# Mutations in a minibinder against bacterial glutaredoxin

The target is a bacterial glutaredoxin.

Target sequence: MKIQIYTTQICPFCTAAKQLLSSKALPFDEIKVDNNPNLRAEMERLSGQYTVPQIWVSGSHVGGYTDLVECDRSGRLDAMLDD

Starting binder: SRLSRSELRRAARRLVRLWRRLIRLVKRIIRRRGDRHDLEGLEFMLMDMRASVREFEKLFDDAMERGDEEAAQQYIELFEKARRKVERALRRLQ

Predicted complex (target, then binder):
Amino acid sequence: MKIQIYTTQICPFCTAAKQLLSSKALPFDEIKVDNNPNLRAEMERLSGQYTVPQIWVSGSHVGGYTDLVECDRSGRLDAMLDD
Amino acid sequence: SRLSRSELRRAARRLVRLWRRLIRLVKRIIRRRGDRHDLEGLEFMLMDMRASVREFEKLFDDAMERGDEEAAQQYIELFEKARRKVERALRRLQ
Repeated sequence: MKIQIYTTQICPFCTAAKQLLSSKALPFDEIKVDNNPNLRAEMERLSGQYTVPQIWVSGSHVGGYTDLVECDRSGRLDAMLDD
Repeated sequence: SRLSRSELRRAARRLVRLWRRLIRLVKRIIRRRGDRHDLEGLEFMLMDMRASVREFEKLFDDAMERGDEEAAQQYIELFEKARRKVERALRRLQ
């Protein structure tokens, strides 16, 4: 899928990020990093960030929840998906 | 339906205080366990919780600054729901 999100089970804004994507009918792959230090290290290597959530759209790193909200509000999210 | 601006700010401050108490609880659990088998997962949870407080404060403050009190109230509700989820998870560790 065009969207990937790294999450944990108890992540406060991972639920909010998924709800935003679902509200726009956007499918995504969820990558759960609970008790998985290798996946968390890979997320850090790819994003430069050690915390969840982390979101990619069409291969481009968007960031965390705050970044996704700004990306959606600006119209950039829809533009990225049109590519 | 409508909390005043002062009511919204009070609710946000209360919610941040509750989250900070949960953060202190995680720190205590980490200290008690020392070098036990799930310590790395707890350290990541602590980092994620701290980041979530910062994100909430930014989102809430931005919404209040632009006069979007509906969004501010929605952020409170999301952060409160997340707090309950974290609290349930921590009970399983005690």

All structures and binding effects described here are computed estimates, and none has been checked by experiment.

## Ser52→Pro + Arg66→Leu

This mutant ranks about level with its parent, the starting binder, which is retained. In the binder's second helix, Ser52 lies against target Pro12 and Phe13, whereas proline reaches only Pro12. Leu66 removes a positive charge near target Arg73 but makes no lasting contact, and binder Leu78 picks up target Thr15. Small gains and losses may cancel.

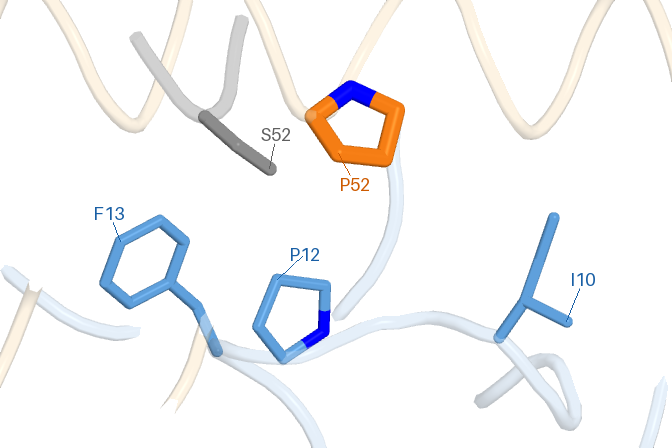
Ser52→Pro beside target Ile10, Pro12 and Phe13, with the old side chain in gray, the new one in orange and target residues in blue. These views use one predicted model apiece and draw its polar contacts as dashes; the discussion ignores those that don't recur across predictions.

## Met47→Arg + Glu55→Leu

The modelled interaction gets much stronger, and this mutant becomes the parent. Both positions are in the binder's second helix. Arg47 keeps methionine's contact with target Tyr50 and adds a salt bridge to target Glu44. Leu55 stays against target Phe13 but gives up glutamate's hydrogen bonds to target Tyr65 and Thr66. Binder Leu78 shifts from target Ala16 to Thr15, and binder Lys85 loses its hydrogen bond to the target Gln9 backbone.

The new charge pair and a nonpolar neighbor for the Phe13 ring plausibly outweigh the lost hydrogen bonds, though the two contributions cannot be separated.

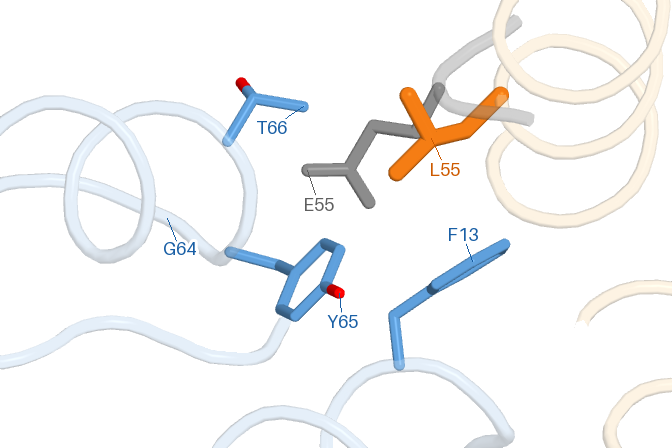
Glu55→Leu with target Phe13, Gly64, Tyr65 and Thr66.

## Arg36→Pro + Leu78→Val

Predicted affinity is far lower, so the parent stays. In the binder's third helix, Leu78 spans target Pro12, Phe13 and Thr15, and the shorter valine no longer reaches Thr15. Binder loop position 36 has no stable target contact as either residue. Lost reach may matter, but so may proline's restriction of the loop, or valine's poorer fit to a helix.

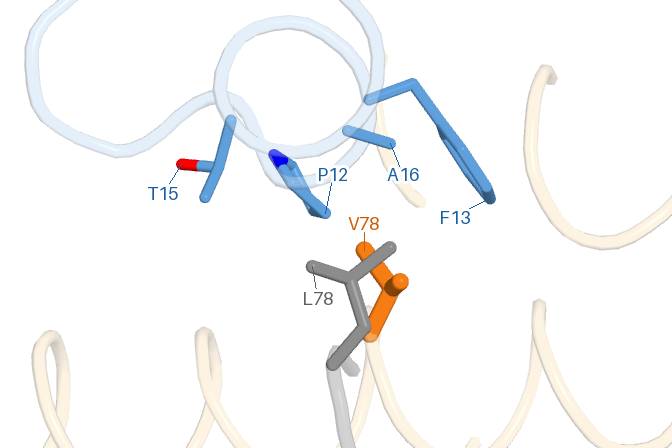
Leu78→Val with target Pro12, Phe13, Thr15 and Ala16.

## Asp48→Met

This mutant ranks lower and is dropped. In the parent, binder Asp48, in the second helix, only grazes target Thr8 and Val52. Methionine settles against target Thr51 and Val52, so closer packing does not help here. Aspartate forms a salt bridge with target Arg40 in the starting model, which suggests its charge is useful, although that pairing is not evident in the current parent.

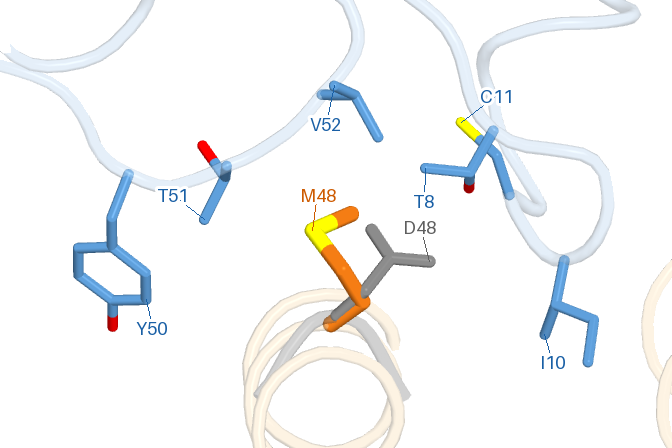
Asp48→Met with target Thr8, Ile10, Tyr50, Thr51 and Val52.

## Leu55→Gly

The modelled interaction gets weaker, and leucine is kept. Binder Leu55 rests on target Phe13, while glycine only brushes Phe13 and Thr66. Binder Leu78 also loses target Thr15. Elsewhere, binder Glu40 gains a salt bridge to target Arg40, and binder Phe44 gains target Met43 and Val52, without making up the difference. The likely costs are an uncovered aromatic ring and a more flexible helix.

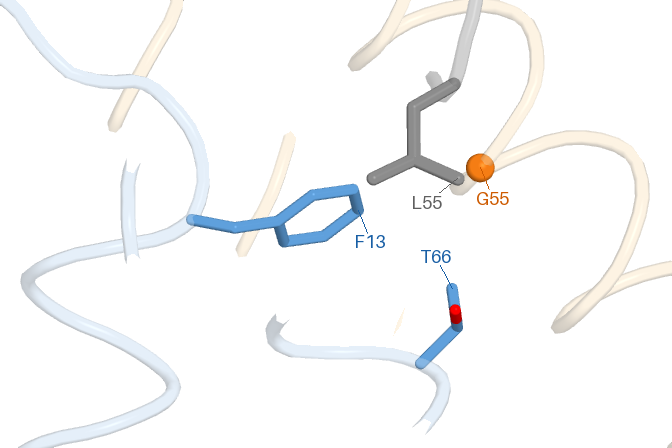
Leu55→Gly with target Phe13 and Thr66.

## Met49→Asn + Leu55→Phe

This pair ranks far below the parent and is discarded. Before mutation, binder Met49, in the second helix, lightly touches target Ile10, and binder Leu55 sits on target Phe13. The mutant cannot be placed reliably on the target, so its contacts cannot be read. Phenylalanine may be too bulky, or asparagine may weaken the helix.

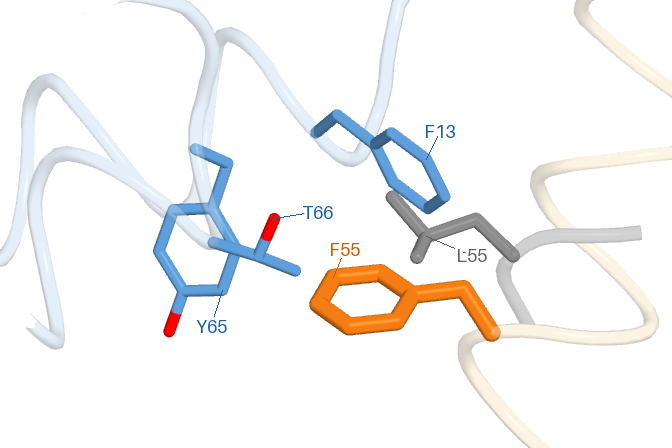
Leu55→Phe with target Phe13, Tyr65 and Thr66.

## Glu40→Arg + Phe56→Asp

Predicted affinity falls, leaving the parent in place. Both mutations are in the binder's second helix. Arginine lies against target Pro37, which glutamate only grazes. Asp56 still contacts target Phe13, and binder Phe79 now joins it. The contact is preserved but its chemistry differs, since a carboxylate is probably a poorer partner for that ring than phenylalanine. The charge reversal at binder position 40 could also contribute.

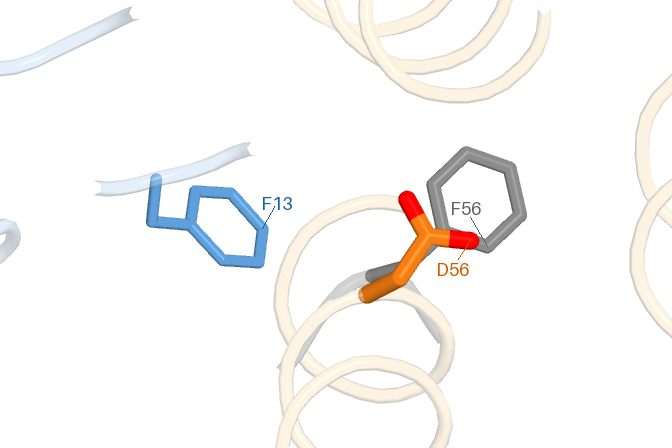
Phe56→Asp beside target Phe13.

## Phe56→Met + Phe79→Tyr

The modelled interaction becomes much weaker, and neither mutation is kept. Met56 loses the contact that binder Phe56 makes with target Phe13. In the binder's third helix, Tyr79 keeps target Pro12 and adds Phe13, while binder Ser52 loses Pro12. This again points to a role for Phe56, although tyrosine's hydroxyl may itself disturb the packing.

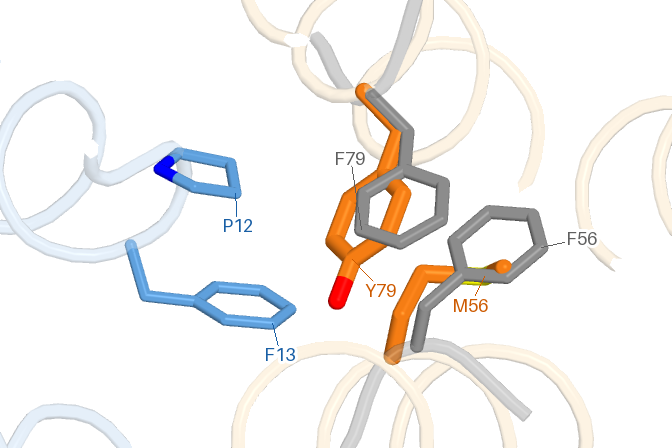
Phe79→Tyr and Phe56→Met with target Pro12 and Phe13.

## Asp48→Tyr

Tyrosine ranks far lower, so aspartate stays. Binder Asp48 makes only glancing contact with target Thr8 and Val52, and the mutant has no dependable binding arrangement. Taken with the methionine result, this suggests that the site suits a small acidic side chain better than a larger, uncharged one.

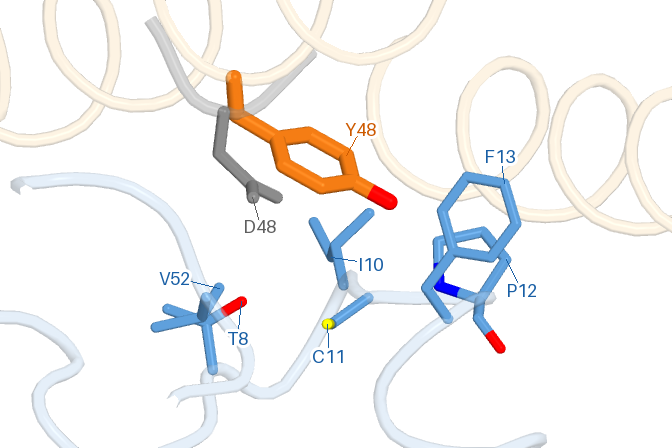
Asp48→Tyr with target Thr8, Ile10, Cys11, Pro12, Phe13 and Val52.

## Leu55→Phe + Leu78→Arg

Predicted affinity drops sharply, and the parent is retained. The two binder leucines cover target Phe13, with Leu78 also reaching target Pro12 and Thr15. The mutant's position on the target is too uncertain to interpret. Both mutants containing Phe55 behave this way, which casts suspicion on it, but it is never tested alone. A charge at position 78 may also be costly beside this largely nonpolar patch.

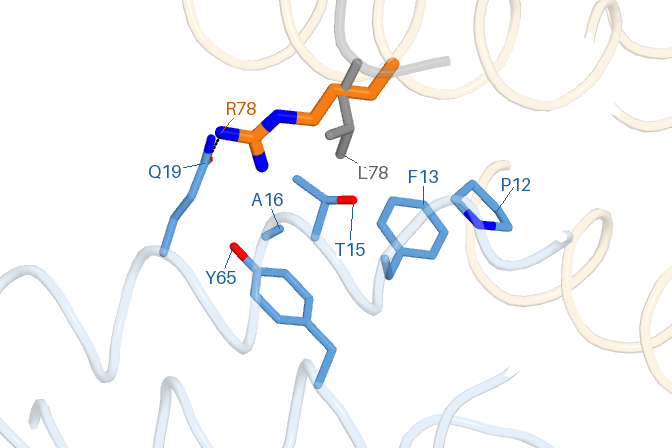
Leu78→Arg with target Pro12, Phe13, Thr15, Ala16, Gln19 and Tyr65.

## Phe44→Gln

The ranking is essentially unchanged, and the parent stays. In the binder's second helix, glutamine lies against target Arg40 as phenylalanine does. Binder Leu78 gains target Ala16, while binder Met45 loses target Ile10. An aromatic ring appears unnecessary at position 44.

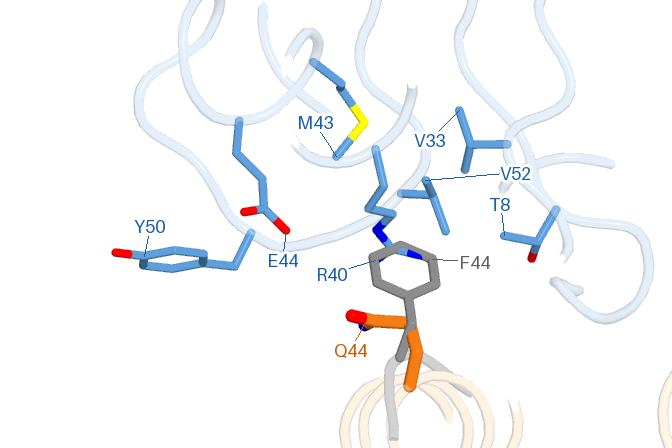
Phe44→Gln with target Thr8, Val33, Arg40, Met43, Glu44, Tyr50 and Val52.

## Lys27→Arg

Predicted affinity holds about steady, and the mutation is not adopted. Neither side chain at this position in the binder's first helix makes lasting contact with the target. The swap also preserves charge, so little change is reasonable.

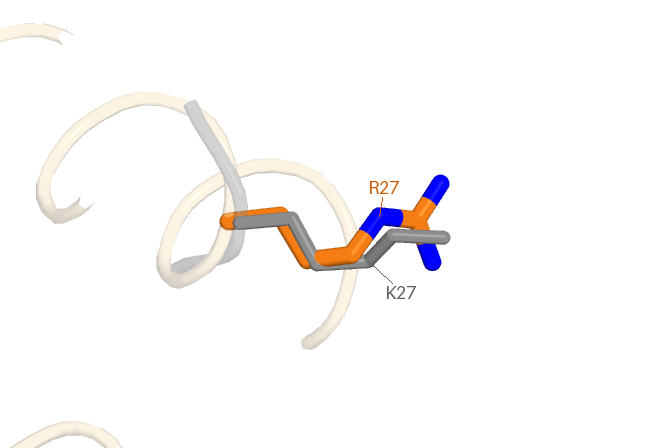
Lys27→Arg, with no target residue near enough to draw.

## Leu78→Trp

The modelled interaction gets stronger, making this mutant the new parent. Where binder Leu78 contacts target Pro12, Phe13 and Thr15, tryptophan lies farther along the same target helix, against Ala16 and Gln19, and hydrogen-bonds to Gln19. Binder Lys85 also regains its bond to the target Gln9 backbone.

This single mutation accounts for the gain. The indole probably suits the site because it combines a broad nonpolar face with a hydrogen-bond donor.

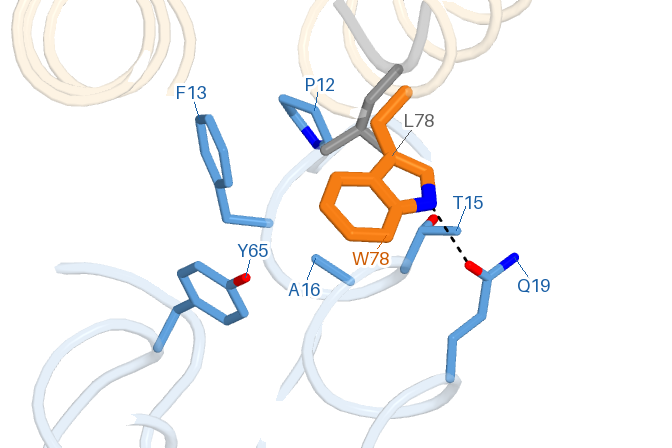
Leu78→Trp with target Pro12, Phe13, Thr15, Ala16, Gln19 and Tyr65.

## Met49→Lys + Phe79→Asp

The pair ranks much lower and is set aside. Lys49 turns methionine's slight touch on target Ile10 into packing and a hydrogen bond to its backbone. Asp79, however, nearly loses the contact that phenylalanine makes with target Pro12. Binder Ser52 loses Pro12 too, and binder Phe44 moves from target Pro37 toward Thr8 and Val33. The salt bridge to target Arg40, held by binder Asp48 in this parent, passes to binder Glu40.

Replacing a nonpolar ring with a charge beside Pro12 is a plausible cause, though Lys49 cannot be cleared.

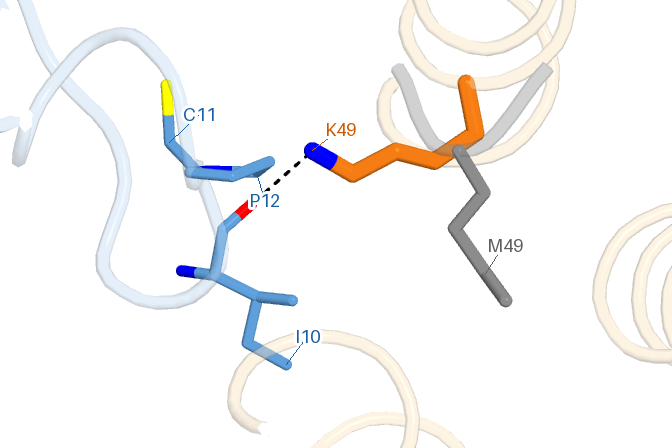
Met49→Lys with target Ile10, Cys11 and Pro12.

## Gly41→Glu + Ser52→Asp

Predicted affinity is much higher, and both mutations, in the binder's second helix, are carried forward. Gly41 scarcely reaches target Asn35, whereas glutamate packs against it and hydrogen-bonds to its backbone, despite the nearby negative charge of target Asp34. Asp52 contacts target Pro12 as serine does.

The visible gain is at position 41, where replacing glycine may also steady the helix. The contacts reveal no benefit from Asp52, but neither mutation is tested separately.

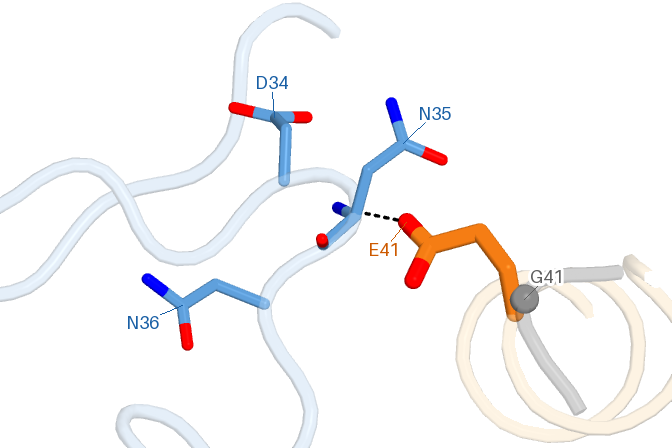
Gly41→Glu with target Asp34, Asn35 and Asn36.

## Leu3→Met + Glu43→Lys

This mutant ranks about the same as the parent, which is kept. Binder position 3 is in a loop and position 43 is in the second helix. Neither has a stable target contact before or after mutation, which probably explains why even a charge reversal matters little.

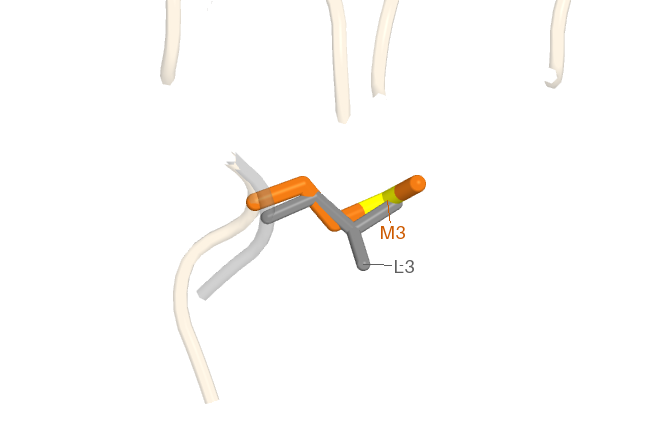
Leu3→Met, with no target residue near enough to draw.

## The resulting design

The best design carries Gly41→Glu + Met47→Arg + Ser52→Asp + Glu55→Leu + Leu78→Trp. It ranks far above the starting binder, and its interface is modelled with confidence.

Final binder: SRLSRSELRRAARRLVRLWRRLIRLVKRIIRRRGDRHDLEELEFMLRDMRADVRLFEKLFDDAMERGDEEAAQQYIEWFEKARRKVERALRRLQ

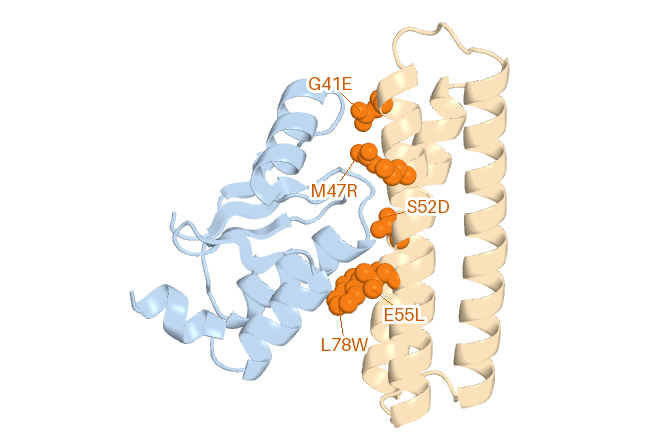
The final complex, with the target in pale blue, the binder in pale orange and side chains that differ from the start as orange spheres.

## What this target wants from a binder

The predictions favor nonpolar cover for target Pro12 and Phe13. Binder Leu55, Phe56 and Leu59 surround Phe13, while Phe79 and Ala82 meet Pro12. Tryptophan at binder position 78 extends this surface to target Thr15, Ala16 and Gln19 and adds a hydrogen bond.

Around that patch, they favor specific polar partners: binder Asp48 for target Arg40, binder Arg47 for target Glu44 and Tyr50, and binder Glu41 and Lys85 for the backbones of target Asn35 and Gln9, respectively. Arg47, Glu41 and Asp52 are supported only as parts of double mutants. Binder position 44 accepts glutamine, and the changes tried at positions 3, 27 and 43 have little predicted effect.

The clearest changes to avoid are glycine at binder position 55 and larger, uncharged residues at 48. With less certainty, because they come in pairs, the predictions also disfavor phenylalanine at 55, valine or arginine at 78, and replacing the phenylalanines at 56 and 79.